Interviewer: The target is a bacterial DNA cytosine methyltransferase: MKPILIGCEESQTICKAFRAAGFQAYSCDLLPTRGYPEWHYQANIMDVIPTRQWGLIILHPVCTAMAVSGNRWYGRGMPLHHKREQAIAWTVKLWELAKKHGNRVALENPVSVIFKHLPNVFYLQPHDHGHGETKKTGFALHNLEPLKPTNKVTGREQRIWKMPPSGTRKRDRSATYPGVAAAIVDQWGKCLI

The starting binder is a nanobody, numbered sequentially along its chain: DVQLQESGGGSVQAGGSLTLSCTASGLDVSLSILGWYRQAPGKERELIATITGSGVASYKDSVQGRFIITRDNTGDNTKSTVTLQMNRLKPEDTAVYYCNTYNLITQKRTWGQGTRVTVSS

In silico complex, binder last:
């Protein structure tokens, strides 16, 4: 079984979930992990990807310049638009490198202009807001099927998709919701068996 | 608080079968990965089988095809029973077997007390 790489994941949320399910998963981030350092590459993701052929690569690149919520600063004609262009270019390069070294690839971002440049996109709503605000998470896919919210236990799939990270809403940027991690392990992990 | 109750250990001749059971309560069933570990005397505890909330099973190579893990999520979302059917047992399967849960929300593990399995040649 080929190993799994979770890029740009300091938290090890997905890495730990795959490890708990018996998969050989590694995390990668420029920051150290608060989890298990023996499963973590503290390194540039661009340097780690080509070190081996991965069965699955899941990427969580920084979205600051690309998220549509930042259009007032990074949109066309705005002072920081050049940073959006740089982020798009870097992320496309990351995606192409991952496809070269991964049998199956997913890239996660919020609602983001990056998805105009990547294939096989789907969206899901991983958390519940009492304010009526919709927060979507997007995935671009290579050799993966979209995650389905349906499972055999009715009603609970909505709660899984909407649970916040760590039970508090500290930051959205790098946190993976527990329900999304569970779905990834179940549905994409099955493809690696 | 997650509580684990293990049963089913014992002694058996080589080639025999045993079934281990573990009832887990106080958990979010869909967000918990259940599994079995074992520890032979003088060796480190090793993962042998896991099963996700939706029933996806994984096995260590040395038990693949001989052991079957199943999971029954009874009651509402708060209880599971995980079963390890161990067939064609070998003396090297002699160990203390531990039920384990991994909570995807808290990222914490809970361990059972252990149940001894002895396989005589």
């Amino acid at each position: 079984m080929k190993p799994i790489l979770i890029g740009c994941e300091e938290s090890q949320t997905i890495c730990k979930a795959f490890r708990a399910a018996g998969f050989q998963a590694y995390s990668c981030d420029l920051l150290p992990t608060r989890g298990y350092p023996e499963w973590h590459y503290q390194a540039n993701i661009m340097d780690v990807i080509p070190t081996r052929q991965w069965g699955l690569i899941i990427l969580h690149p920084v979205c600051t310049a690309m998220a549509v919520s930042g259009n007032r600063w990074y949109g066309r004609g705005m002072p920081l638009h050049h940073k959006r262009e740089q982020a798009i270019a870097w992320t496309v390069k990351l995606w192409e490198l991952a496809k070269k070294h991964g049998n199956r690839v997913a890239l996660e971002n919020p609602v983001s202009v990056i998805f105009k440049h990547l294939p096989n996109v789907f969206y899901l709503q991983p958390h519940d807001h009492g304010h009526g605000e919709t927060k979507k998470t997007g995935f671009a896919l290579h050799n993966l099927e979209p995650l389905k919210p349906t499972n055999k236990v009715t009603g609970r799939e909505q709660r899984i998709w909407k649970m916040p990270p760590s039970g508090t809403r500290k930051r959205d940027r790098s946190a993976t919701y527990p329900g999304v991690a569970a779905a990834i392990v179940d549905q994409w992990g099955k493809c690696l068996i | 608080d997650v509580q684990l109750q293990e049963s089913g250990g014992g002694s058996v001749q080589a080639g025999g079968s045993l079934t281990l059971s573990c009832t887990a309560s106080g958990l979010d069933v869909s967000l918990s990965i259940l599994g079995w570990y074992r520890q032979a005397p003088g060796k480190e505890r090793e993962l042998i089988a896991t099963i996700t909330g939706s029933g996806v099973a994984s096995y260590k190579d040395s038990v693949q095809g001989r052991f079957i893990i199943t999971r029954d999520n009874t009651g509402d979302n708060t209880k599971s029973t995980v079963t390890l059917q161990m067939n064609r047992l070998k003396p090297e399967d002699t160990a203390v077997y531990y039920c384990n849960t991994y909570n995807l929300i808290t990222q914490k593990r809970t361990w059972g007390q252990g149940t001894r399995v002895t396989v005589s040649s």

Designer: All structures and binding effects here are computed estimates that only experiments could confirm.

Interviewer: The first trial is I105V, in the binder's CDR3. I claim the variant and the starting design bind about equally. True or false?

Designer: False; the variant is predicted to bind far better. I105 only grazes the target's P178, whereas the shorter valine rests against it, which suggests a better fit to the proline ring. Elsewhere, the binder's T52 and N77 stop packing against the target's D186 and R156, respectively, so the contacts explain this large gain only partly. The variant becomes the reference, the design that new swaps are made on and compared with.

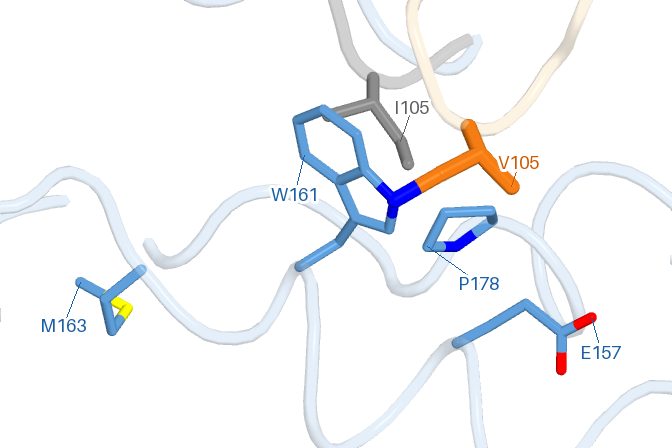
I105V with the old side chain in gray, the new one in orange, and target residues E157, W161, M163 and P178 in blue. Dashes in these pictures mark polar contacts in a single prediction; some don't hold up in repeat predictions, and the text doesn't count them.

Interviewer: D28I, in CDR1, would impair recognition of the target. True?

Designer: Not true; predicted recognition stays about steady. In the reference, D28 lies near the target's E157, another negative charge. Isoleucine removes that pairing but only brushes the target's E157 and I160, while the binder's T52 settles back against target D186. None of this brings a clear benefit, so D28 stays.

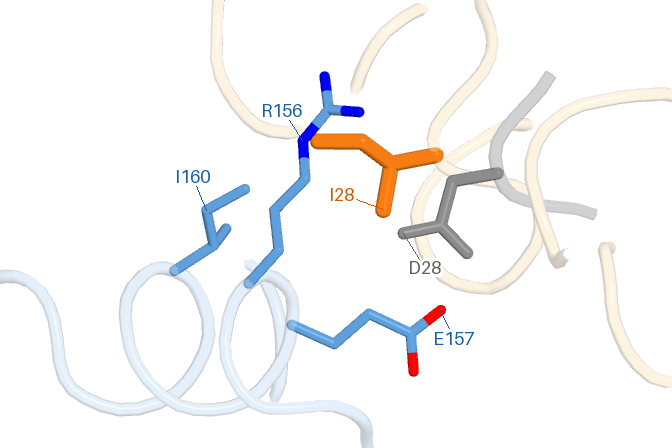
D28I with target residues R156, E157 and I160.

Interviewer: True or false: G53S, in CDR2, would boost affinity.

Designer: False; computed affinity stays about level. Neither glycine nor serine makes a lasting contact with the target, so the added hydroxyl seems to have nothing to engage. The reference is unchanged.

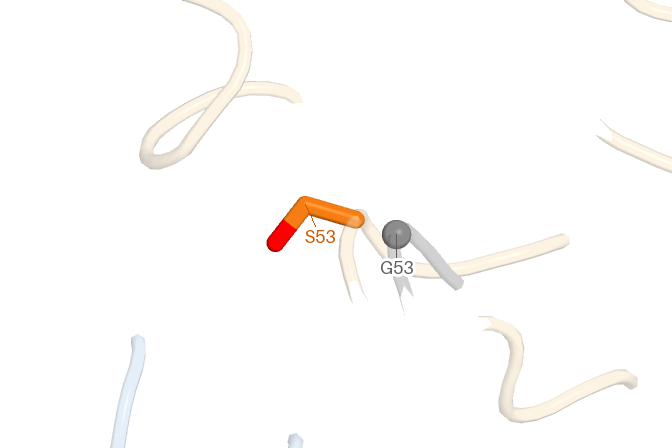
G53S, with no target residue near enough to be drawn.

Interviewer: Does Q107T, in CDR3, reduce binding?

Designer: Yes, predicted binding falls sharply. Q107 hydrogen-bonds to T13 and K16 on a target helix, and with threonine the binder has no reliable placement on the target. Threonine is polar too, but probably too short to reach those partners. Q107 stays.

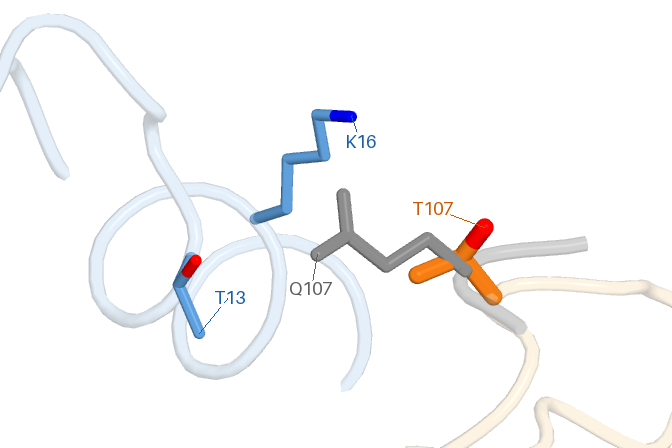
Q107T with target residues T13 and K16.

Interviewer: Suppose I say that T50W, in CDR2, binds about as well as the reference. True or false?

Designer: False; it is expected to bind far worse. T50 sits against the target's A21 and hydrogen-bonds to its backbone. The variant has no dependable bound structure, plausibly because a bulky indole cannot fit where the small hydroxyl made that bond. The swap is dropped.

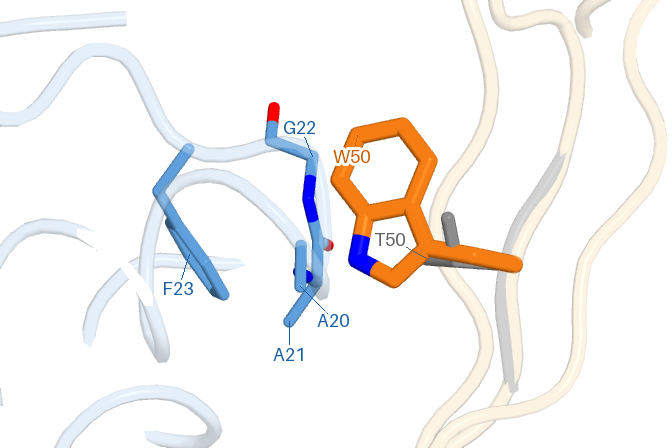
T50W laid onto the reference's pose, with target residues A20, A21, G22 and F23.

Interviewer: Back in CDR3, Q107R would impair recognition. True?

Designer: True, modelled recognition is badly impaired, and how the variant would sit is uncertain. Arginine has the length that threonine lacks, but it would bring a positive charge toward the target's K16. Together, these swaps suggest that T13 and K16 suit glutamine's reach and its neutral amide, which both donates and accepts hydrogen bonds. The reference keeps Q107.

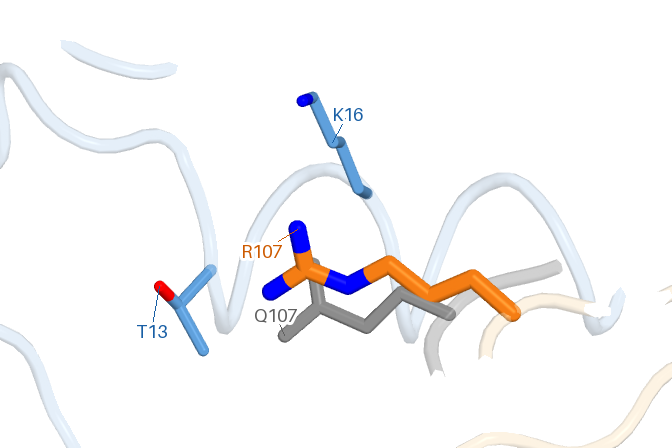
Q107R with target residues T13 and K16.

Interviewer: True or false: L31I, in CDR1, would raise affinity.

Designer: False; predicted affinity drops a long way. L31 lies against the target's E157 and P178, while isoleucine holds no consistent contact. The binder also shifts, and its Q107 loses the hydrogen bond to target T13. The side chains are the same size, so branching nearer the backbone is the likely problem. L31 stays.

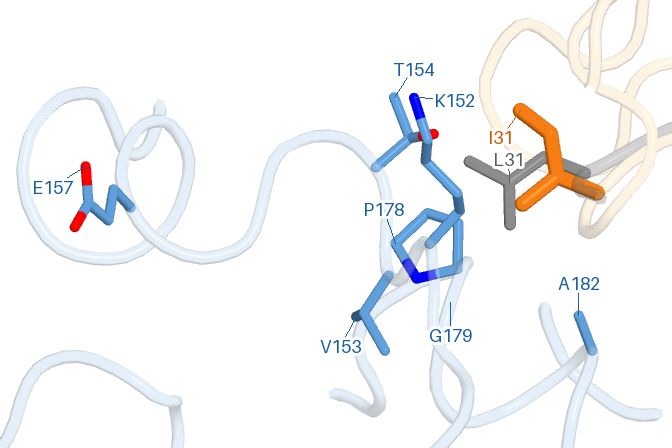
L31I with nearby target residues, including E157, P178, G179 and A182.

Interviewer: Does Y102K, in CDR3, weaken binding?

Designer: Yes, greatly, according to the prediction. Y102 rests on the target's K16 and A20, and with lysine no convincing complex emerges. A flat ring can cover alanine's methyl group and the hydrocarbon stretch of K16. Lysine probably gives up that surface while putting like charges together, so it is not kept.

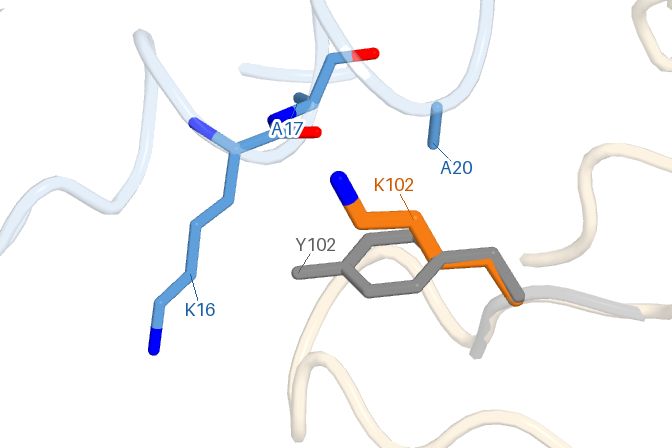
Y102K laid onto the reference's pose, with target residues K16, A17 and A20.

Interviewer: My claim is that L104W, also in CDR3, and the reference bind about equally. True or false?

Designer: False; computed binding is far worse. L104 nestles against the target's A17 and A182, both in helices, and the variant cannot be placed with confidence. Alanines allow a close approach, which likely leaves room for leucine but not for tryptophan. L104 stays.

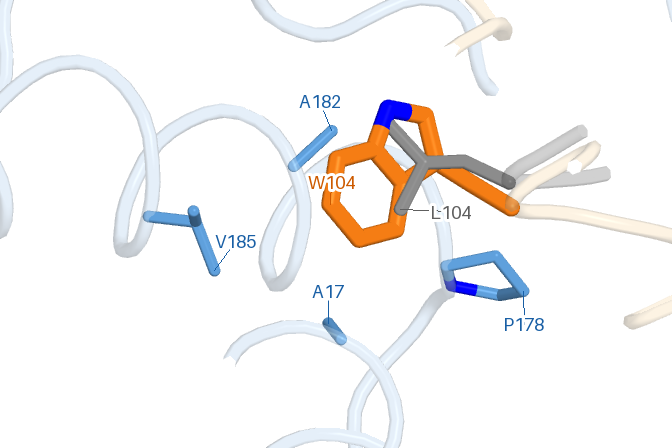
L104W with target residues A17, P178, A182 and V185.

Interviewer: T50Q, in CDR2, would hurt recognition. True?

Designer: True, predicted recognition suffers severely. In place of threonine's close contact with the target's A21, there is no trustworthy arrangement to inspect. Glutamine can form hydrogen bonds, but its amide sits farther out, so polarity alone appears insufficient. The reference stands.

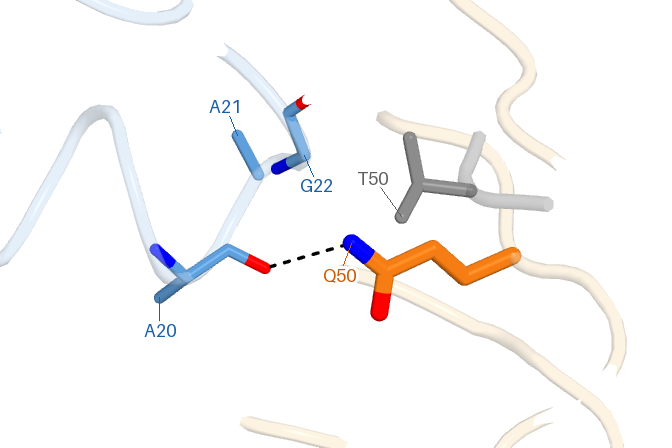
T50Q with target residues A20, A21 and G22.

Interviewer: True or false: T50M, at the same position, would boost affinity.

Designer: False; modelled affinity goes far down, again without a well-defined complex. Methionine is flexible and hydrophobic, but has no hydroxyl to offer the backbone of target A21. Tryptophan, glutamine and methionine are all larger than threonine, which points to a tight spot suited to a short hydrogen-bonding residue. T50 stays.

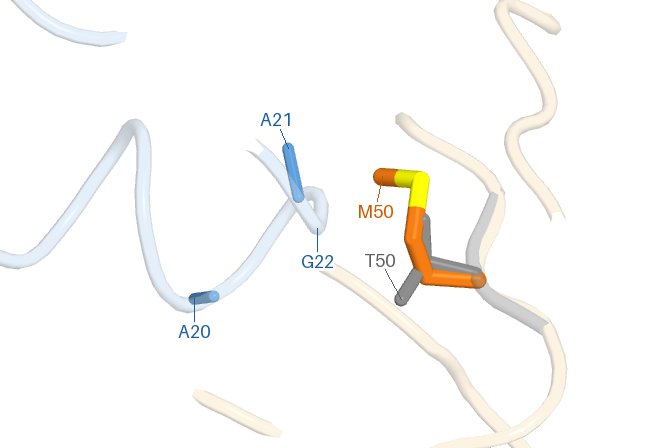
T50M laid onto the reference's pose, with target residues A20, A21 and G22.

Interviewer: Does S54K, in CDR2, reduce binding?

Designer: No, it increases predicted binding. Serine hydrogen-bonds to the target's D186, and lysine lies against that residue instead. Its longer chain may cover more surface, and a positive charge near aspartate may help, although no salt bridge appears. S54K joins I105V in the new reference.

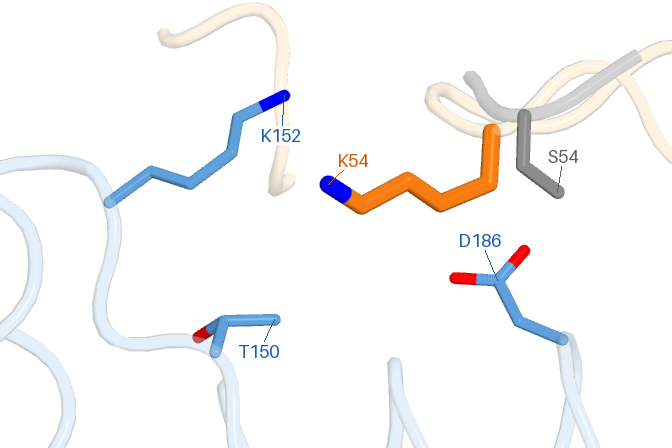
S54K with target residues T150, K152 and D186.

Interviewer: Take Y102W, in CDR3. It and the reference bind about equally: true or false?

Designer: False; the variant is predicted to bind far worse. Yet tryptophan rests on the target's K16 and A20 just as tyrosine does, so the contacts do not explain the loss. The larger ring or the missing hydroxyl might matter. Y102 stays.

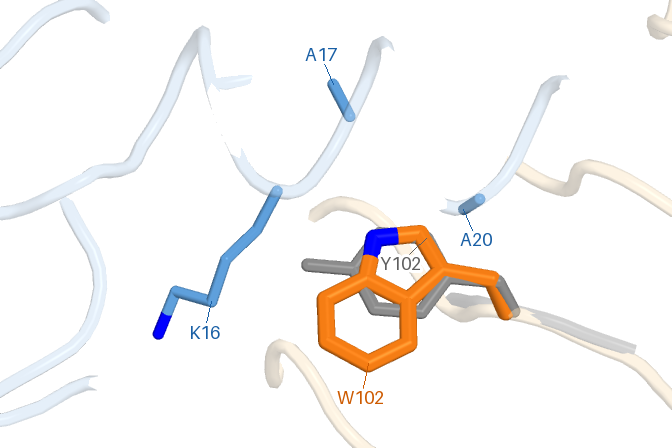
Y102W with target residues K16, A17 and A20.

Interviewer: At that same position, Y102A would impair recognition. True?

Designer: True, computed recognition is heavily impaired, and the binder finds no clear seat. A methyl group presumably cannot span the target's K16 and A20 as the ring does. Taken with lysine and tryptophan, this suggests a need for tyrosine's particular size and shape. The swap is discarded.

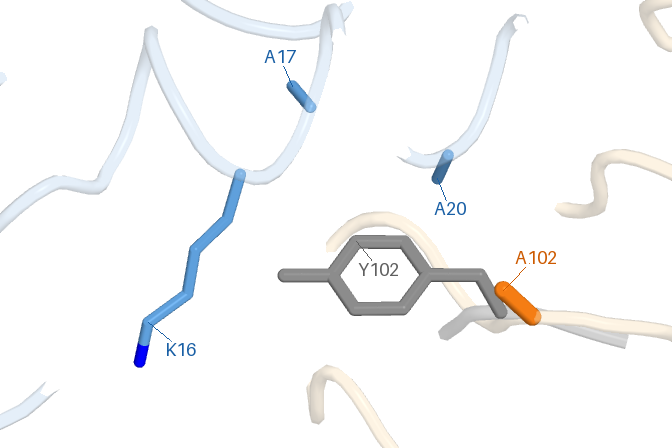
Y102A with target residues K16, A17 and A20.

Interviewer: True or false: S58T, in CDR2, would improve affinity.

Designer: True, predicted affinity goes up. Serine only skims the target's M1, A21 and G22. Threonine hydrogen-bonds to the backbone of target A21 and presses against F23 and I193 in the target's loops. Its extra methyl group plausibly meets those hydrophobic side chains while helping to orient the hydroxyl. S58T is carried into the reference.

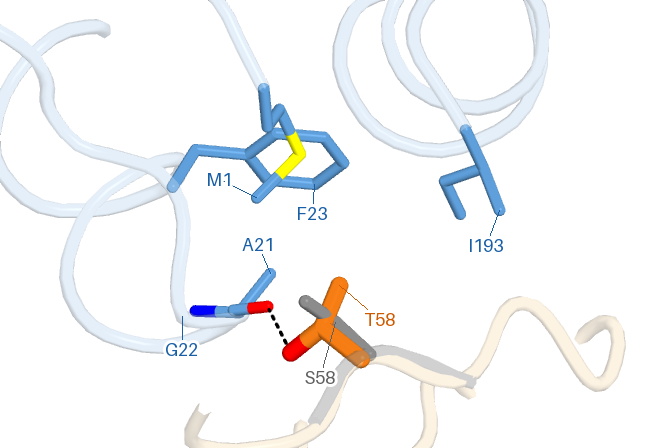
S58T with target residues M1, A21, G22, F23 and I193.

Interviewer: Does L31M, in CDR1, reduce binding?

Designer: No, binding is expected to hold about level. In this reference L31 leans on the target's P178, while methionine also reaches I160, G179 and A182. The wider contact brings no clear gain, perhaps because ordering a flexible chain has a cost. Unlike isoleucine, neither residue branches next to the backbone, which may be why both fit. The reference keeps L31.

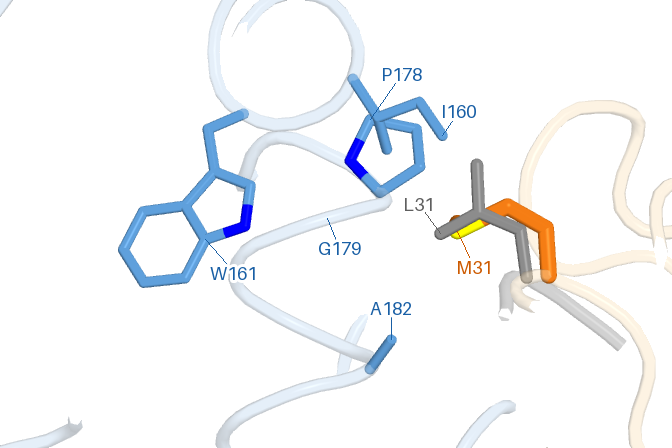
L31M with target residues I160, W161, P178, G179 and A182.

Interviewer: Which design comes out best overall?

Designer: The one carrying I105V, S54K and S58T, which is predicted to bind far better than the start and has a confidently modelled interface. Its sequence is: DVQLQESGGGSVQAGGSLTLSCTASGLDVSLSILGWYRQAPGKERELIATITGKGVATYKDSVQGRFIITRDNTGDNTKSTVTLQMNRLKPEDTAVYYCNTYNLVTQKRTWGQGTRVTVSS

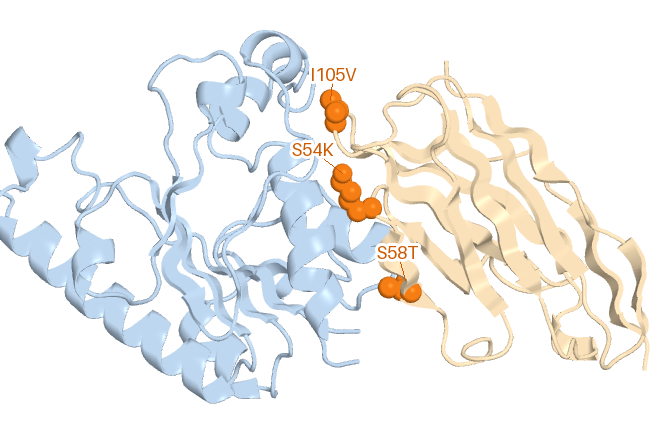
The whole final complex, with the target in pale blue, the binder in pale orange, and the side chains changed by I105V, S54K and S58T as orange spheres.

Interviewer: What does this target want from a binder?

Designer: The predictions favor closely fitted side chains along the target's helices. In CDR3, that means the neutral amide of Q107 at target T13 and K16, the ring of Y102 over K16 and A20, the medium-sized L104 against A17 and A182, and the compact V105 on P178. In CDR1, leucine or methionine at position 31 also covers target P178, while I33, never varied, rests on A20 and A21.

In CDR2, they favor threonines at 50 and 58 for hydrogen bonds to the backbone of target A21, with T58 also meeting F23 and I193. Lysine suits position 54, against target T150 and D186. The binder's T52 hydrogen-bonds to target D186 and its V56 lies against D186 and K190, though neither is varied. The swaps at binder positions 28 and 53 make little difference.

The predictions argue against larger residues at 50, tryptophan at 104, isoleucine at 31, and replacing Y102 or Q107. They favor keeping those apparent anchors and refining the fit around them, sometimes by as little as one methyl group.